Biochemist: The target is a bAvd-like domain-containing protein from Desulfobacterales: MTLQTGDIHALTRVYDLLLWIIPVLEKYPKTQKFLLADRIETGLLDIQDLLLQAVYTKQKLQALHQSNMRLEQIRFLIRLSKDLRFLGLKQYEHASGRVDEIGREIGGWIRHCRGRETQ

The starting binder is a nanobody: DVQLVESGGGLVQPGGSLRLSCAASGDLSRFNVVGWYRQAPGKQRELVATITRSGTPQYADSVKGRFTISRDNAKNTVYLQMNSLRPEDTAVYYCNALIWRIGRGLREYWGQGTLVTVSS

The predicted pose of the binder on its target:
């Protein structure tokens, strides 16, 4: 099976964020790693899996909407990380920007799928 | 090298149940998505169900509400619980696993298949 160009973009964005954020999450206070850092990392890995599910099924919208739901949860956890001072302002802005990019890719994918359904 | 071994197929009456198992060599958590496909004689292989590493399932419309996919990390096994079986569910069922890695691309693995026959 071969991934489409748009599918590769979304997966690549998620991988890039994981590559950057994992070392940052390892610096969280030990008492919060399970509740916050682990949830952020696990949520991003889950989005990767959900995007792959979307590639390999005809009914893509469910997986894409679940990806969006996970992304919103991650957005809140990243904001909470900043408010608790586990992330500095520049780290927060970078992470939030990367989340926004992923959201735009998923949203574009959803619009593409809806266009094909209305044909 | 990855091996997937299906079991649990057989002959069952309409309305009956079967539970398929897919045992993976090595660590099941390595696969981004694991699932089941089926192929009836003379037809194309079709997706039945998939499950992510975290346990998020997806189902084909034709089996939604009747089939449940699950995983047991301790046993390195993925299950397909098939209830309310119909003659149109008759097929060879194949376990499938996907690994995607940046720079290495997508790798796909298939089992040998297990036959499910739903007949009076």

With both chains numbered sequentially, how does it sit?

Structural biologist: Its CDR1 and CDR2 lie along the target helix bearing Asp46, Asp49 and Gln53, while CDR3 reaches target Leu52, Tyr56 and the N-terminal region. All structures and binding effects here are computed, not measured.

Biochemist: The first trial on the binder is Ile51→Leu/Arg53→Asn/Glu108→Lys. Keep or toss?

Structural biologist: Toss; predicted binding worsens sharply, and no reliable pose emerges. Ile51 only grazes target Gln53, and Glu108 touches target Met1, but Arg53 forms a salt bridge with target Asp49. Neutral asparagine cannot, which may explain the loss.

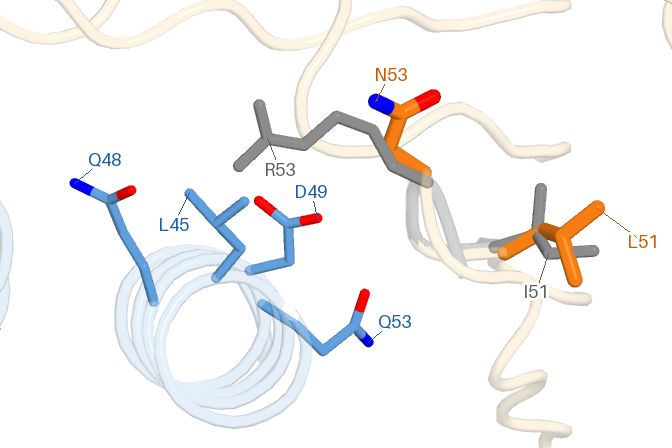
Arg53→Asn and Ile51→Leu near target Asp49 and Gln53, with old side chains gray, new ones orange and target residues blue. Here and below, any dashes link polar atoms that lie close in one sampled model; the description keeps to bonds found in a majority of the models.

Biochemist: What would you expect from Asn32→Lys/Ser54→Ala/Ile102→Val?

Structural biologist: Expect much weaker binding, with no dependable placement. Asn32 hydrogen-bonds to target Gln48 and Asp49, and Ser54 to target Asp46. Lysine may be too long, alanine lacks the hydroxyl, and valine shortens a side chain lying against target Thr12 and Tyr15.

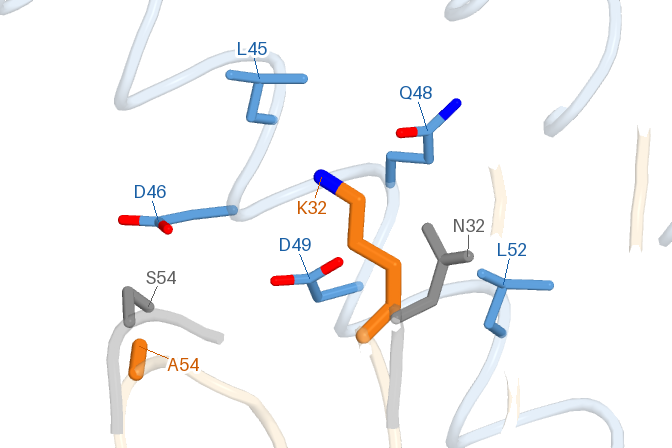
Asn32→Lys and Ser54→Ala near target Asp46, Gln48 and Asp49.

Biochemist: Pro57→Thr/Glu108→Val: stronger or weaker?

Structural biologist: Weaker, as modelled. Threonine, like proline, skims target Gln53, and also brushes Gln62. Position 108 trades target Met1 for Tyr56. These contacts don't explain the decline.

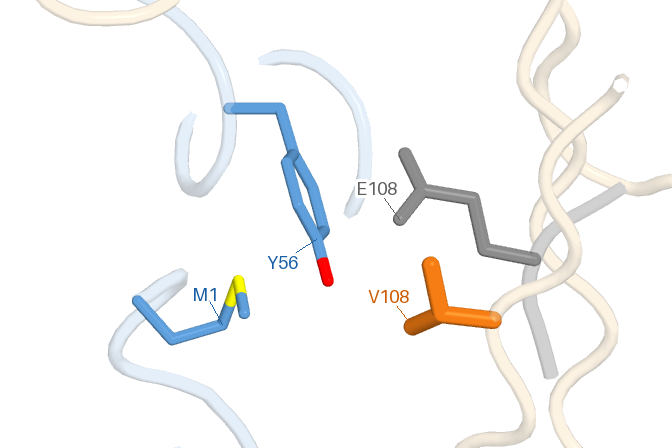
Glu108→Val with target Met1 and Tyr56.

Biochemist: Does Thr50→Asn/Thr56→Met/Arg104→Leu damage the interface?

Structural biologist: No, predicted binding benefits, making this the best design so far. Asn50 keeps the hydrogen bond to target Gln53 and adds one to Thr57. Met56 retains target Leu50 and the backbone bond to Gln53 while reaching Gln66. Position 104 makes no lasting contact either way. Longer CDR2 side chains plausibly help, although binder Trp100 loses target Gln48 and Leu52.

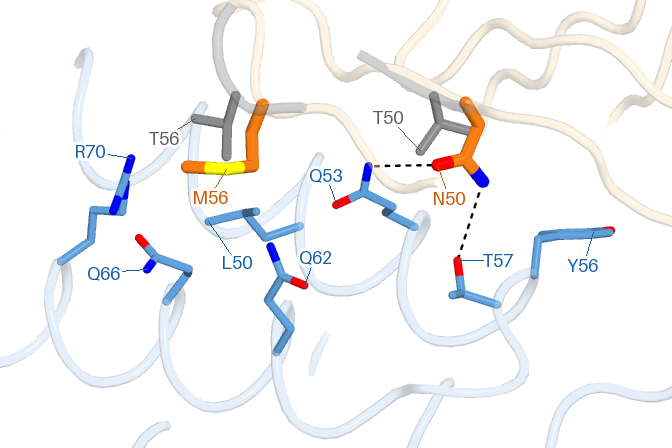
Thr56→Met and Thr50→Asn with target Leu50, Gln53, Thr57 and Gln66.

Biochemist: Keep or toss Ser54→Gly/Pro57→Val/Glu108→Met?

Structural biologist: Toss; computed binding falls steeply and the pose becomes uncertain. Pro57 and Glu108 hardly touch the target, so suspicion falls on losing Ser54's bond to target Asp46, though glycine and proline's removal could also loosen CDR2.

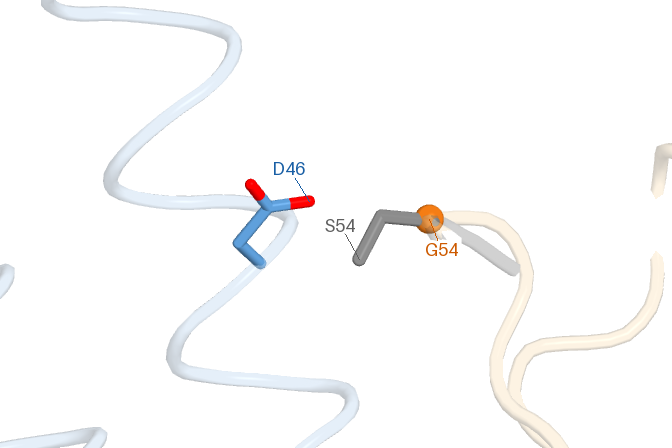
Ser54→Gly beside target Asp46.

Biochemist: What would you expect from Asn50→His/Thr52→Ile?

Structural biologist: Expect far weaker binding. Histidine rests against target Gln53 without asparagine's hydrogen bonds to Gln53 and Thr57. Ile52 keeps target Asp49 but exchanges Gln53 for Leu50, and binder Met56 loses Leu50 and its backbone bond to Gln53. The polar network around target Gln53 seems disrupted.

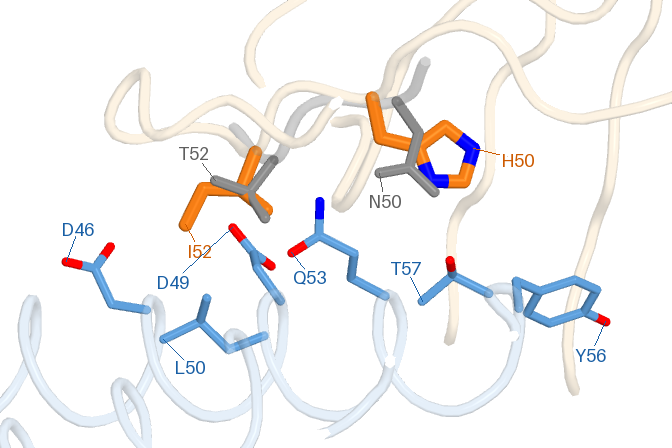
Thr52→Ile and Asn50→His with target Asp49, Leu50, Gln53 and Thr57.

Biochemist: Stronger or weaker with Val33→Met/Thr52→Lys?

Structural biologist: Predicted much weaker, without a trustworthy pose. Val33 nestles against target Leu52 and Gln53, and Thr52 against Asp49 and Gln53. Long, unbranched replacements may not fit so close to the helix.

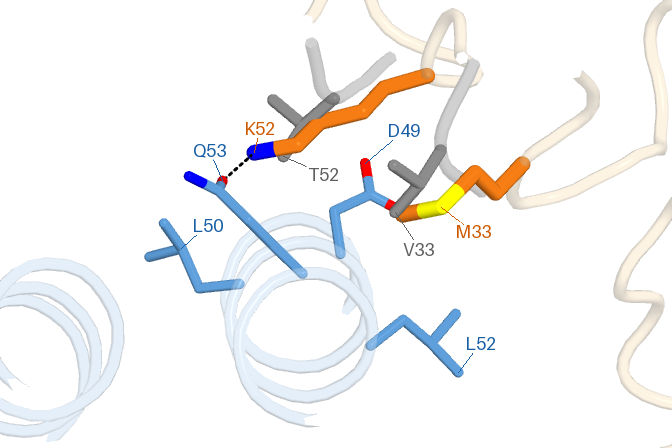
Thr52→Lys and Val33→Met near target Asp49, Leu52 and Gln53.

Biochemist: Does Ser54→Asp/Met56→Phe hurt the interface?

Structural biologist: Yes, predicted binding suffers badly, and no clear pose remains. Aspartate would put negative charge beside target Asp46, serine's former partner. Rigid phenylalanine may also fit target Leu50 and Gln66 less well than flexible methionine.

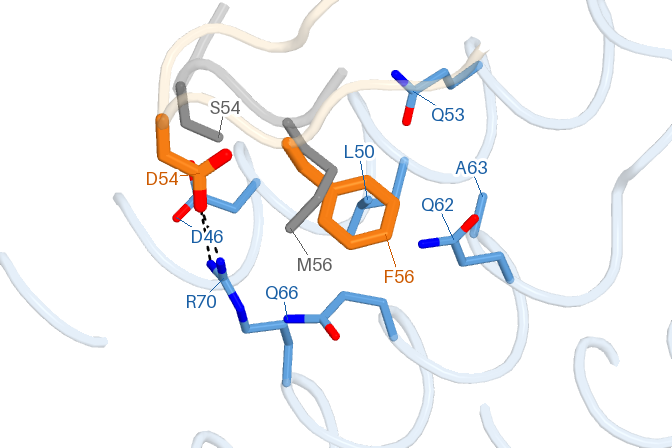
Met56→Phe and Ser54→Asp near target Asp46, Leu50 and Gln66.

Biochemist: Gln58→Asn/Trp100→Leu: keep or toss?

Structural biologist: Keep; modelled binding improves, so this becomes the best design so far. Asn58 stays against target Gln53 and Thr57, gives up Gln62, and hydrogen-bonds to Gln59's backbone. Binder Pro57's backbone now bonds to Gln62. Position 100 shifts from target Leu11 to Gln48, which loses a bond to binder Arg53. Shorter side chains may seat better, but neither is isolated.

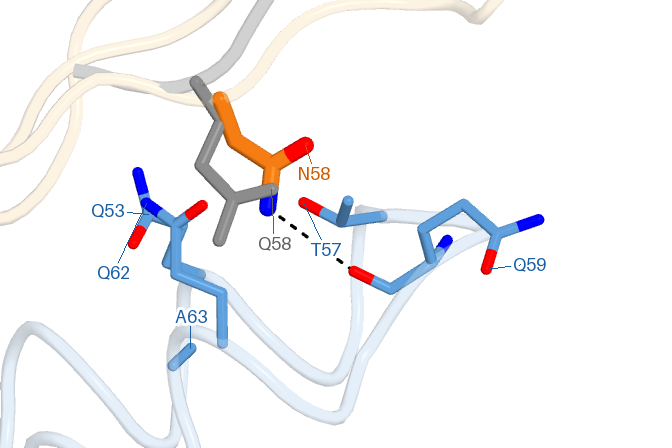
Gln58→Asn with target Gln53, Thr57, Gln59 and Gln62.

Biochemist: What should Asn50→Thr/Leu106→Phe do?

Structural biologist: Expect weaker binding. Threonine preserves the hydrogen bond to target Gln53 but not asparagine's close fit against it. Phe106 keeps target Leu52 and Tyr56 and adds Met1 and Leu3, so wider contact doesn't ensure improvement.

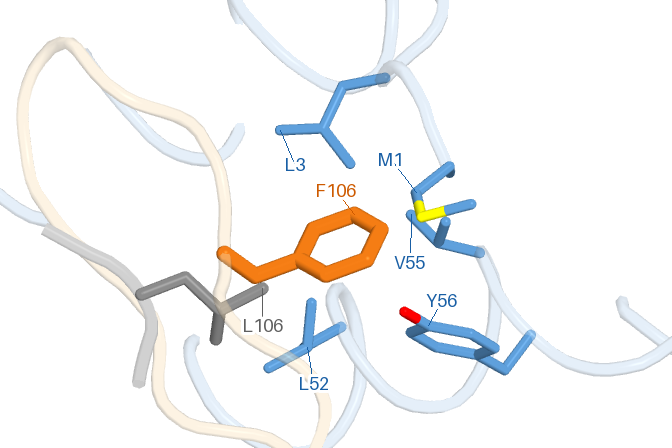
Leu106→Phe with target Met1, Leu3, Leu52 and Tyr56.

Biochemist: And Leu98→Ser/Leu100→Phe/Leu104→Gly, stronger or weaker?

Structural biologist: Weaker, by prediction. Ser98 keeps target Tyr56 but loses Leu52, position 100 moves from target Gln48 to Leu11 and Thr12, and 104 stays unengaged. Hydrogen bonds appear to target Thr57 and Tyr56, while binder Pro57's disappears. Lost hydrophobic cover over target Leu52 may outweigh the gains.

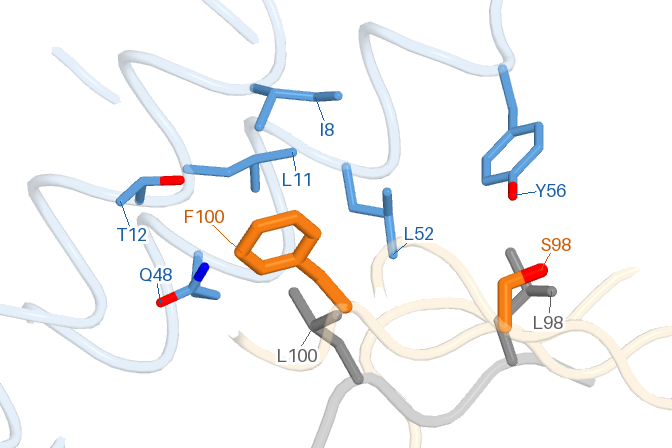
Leu100→Phe and Leu98→Ser with target Leu11, Thr12, Gln48, Leu52 and Tyr56.

Biochemist: Does Asn32→Gln/Arg53→Thr/Ile102→Pro harm the interface?

Structural biologist: Yes, predicted binding drops heavily, leaving no credible pose. Threonine removes the salt bridge to target Asp49, and glutamine may overshoot Asn32's bonds to target Gln48 and Asp49. Proline could distort CDR3 where Ile102 meets target Tyr15.

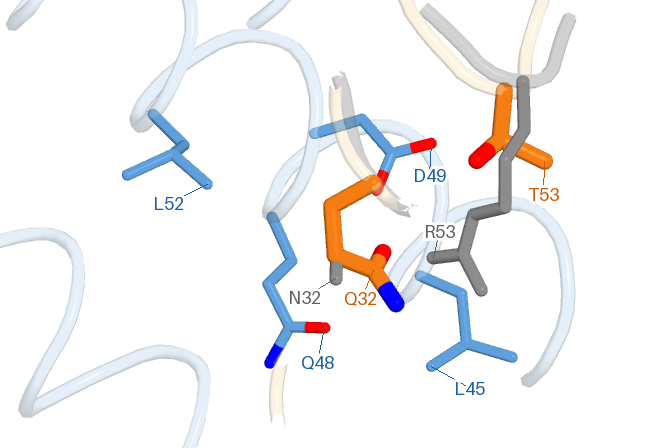
Asn32→Gln and Arg53→Thr, overlaid on the earlier design's pose, near target Gln48 and Asp49.

Biochemist: Keep or toss Arg53→Met/Pro57→Asn?

Structural biologist: Toss; computed binding is far worse, with placement unresolved. Methionine offers length without charge, again suggesting that target Asp49 needs its salt bridge. Replacing proline might also unsettle the backbone bond to target Gln62.

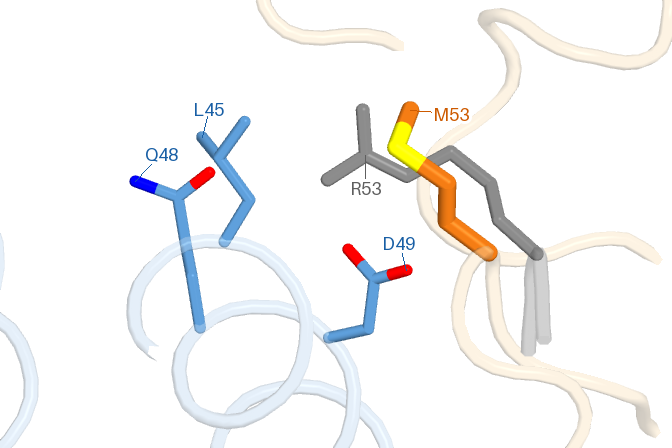
Arg53→Met, overlaid on the earlier design's pose, near target Leu45, Gln48 and Asp49.

Biochemist: What would you expect from Thr52→Ile/Gly105→Phe?

Structural biologist: Expect stronger binding; this is now the best design so far. Isoleucine keeps threonine's contacts with target Asp49, Leu50 and Gln53, adding hydrophobic surface. Phe105 reaches target Thr2, where glycine had no stable contact. Binder Leu104 gains target Thr12, while binder Ile102 eases off Tyr15. Since Ile52 works in this prediction, its earlier setback may reflect His50 or their combination.

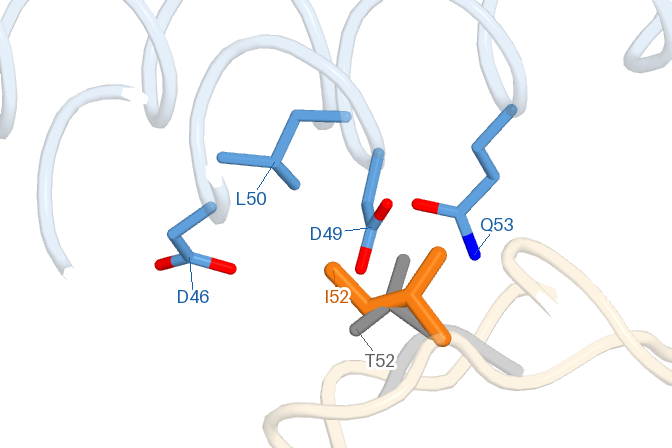
Thr52→Ile with target Asp49, Leu50 and Gln53.

Biochemist: Ile52→Met/Leu106→Phe/Glu108→Leu: stronger or weaker?

Structural biologist: Much weaker in the model, with no convincing pose. Methionine removes Ile52's compact branching against the target helix. Phenylalanine may disturb Leu106's fit against target Leu3, Leu52 and Tyr56, or its backbone bond with Met1. Glu108 merely brushes target Met1.

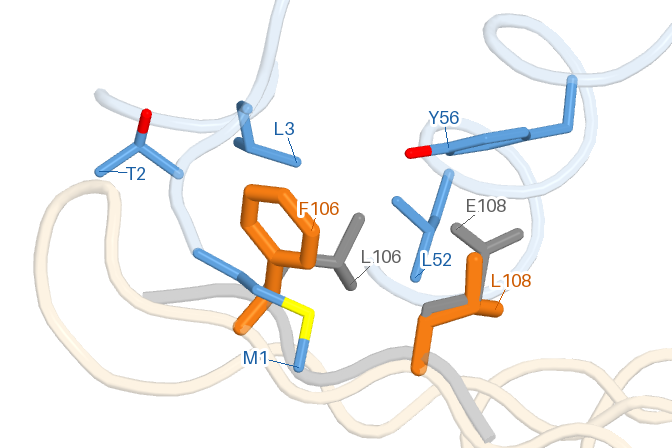
Leu106→Phe and Glu108→Leu, overlaid on the earlier design's pose, near target Met1, Leu3, Leu52 and Tyr56.

Biochemist: Does Asn32→Asp/Ile102→Leu damage the interface?

Structural biologist: Yes, predicted binding suffers greatly, and the pose is undetermined. Ile102 only skims target Tyr15, whereas Asn32 donates a hydrogen bond to target Asp49, which aspartate would probably repel. Still, positions 32 and 102 always change together, so their effects remain entangled.

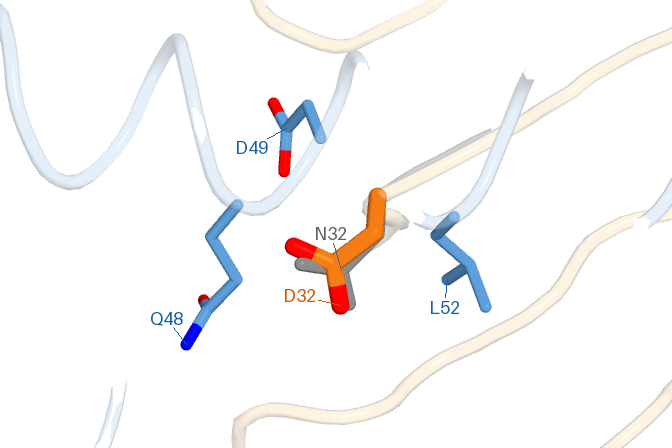
Asn32→Asp, overlaid on the earlier design's pose, near target Gln48, Asp49 and Leu52.

Biochemist: Which design is best overall?

Structural biologist: The one carrying Thr50→Asn/Thr52→Ile/Thr56→Met/Gln58→Asn/Trp100→Leu/Arg104→Leu/Gly105→Phe, predicted to bind far better than the start, with a confidently modelled interface: DVQLVESGGGLVQPGGSLRLSCAASGDLSRFNVVGWYRQAPGKQRELVANIIRSGMPNYADSVKGRFTISRDNAKNTVYLQMNSLRPEDTAVYYCNALILRIGLFLREYWGQGTLVTVSS

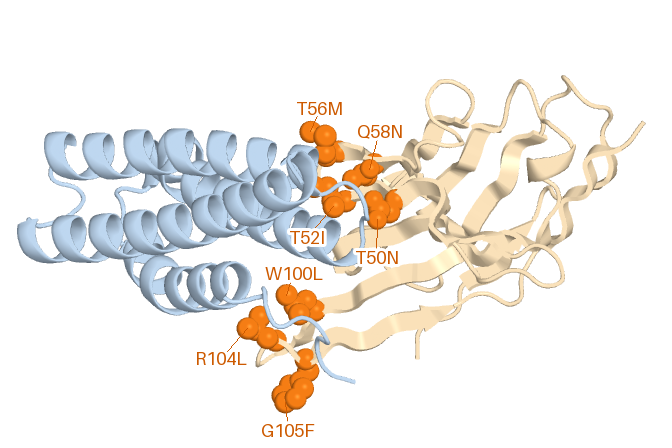
The whole final complex, target pale blue and binder pale orange, with side chains differing from the start as orange spheres.

Biochemist: What does this target want from a binder?

Structural biologist: The predictions favor complementing its acidic patch: positively charged Arg53 and the Asn32 amide for target Asp49, and the Ser54 hydroxyl for target Asp46. Around target Leu50 and Gln53, they favor hydrogen-bonding Asn50, branched Ile52 and flexible Met56, followed by Pro57 and short Asn58.

Target Leu52, Tyr56 and the N-terminal region suit hydrophobic partners: binder Val33, leucines at 98, 100, 104 and 106, and Phe105.

Avoid negative charge at binder 32 or 54, losing Arg53's charge, long unbranched side chains at 33 or 52, and extra bulk at 50 or 106. Because replacements come in groups, each preference remains an inference.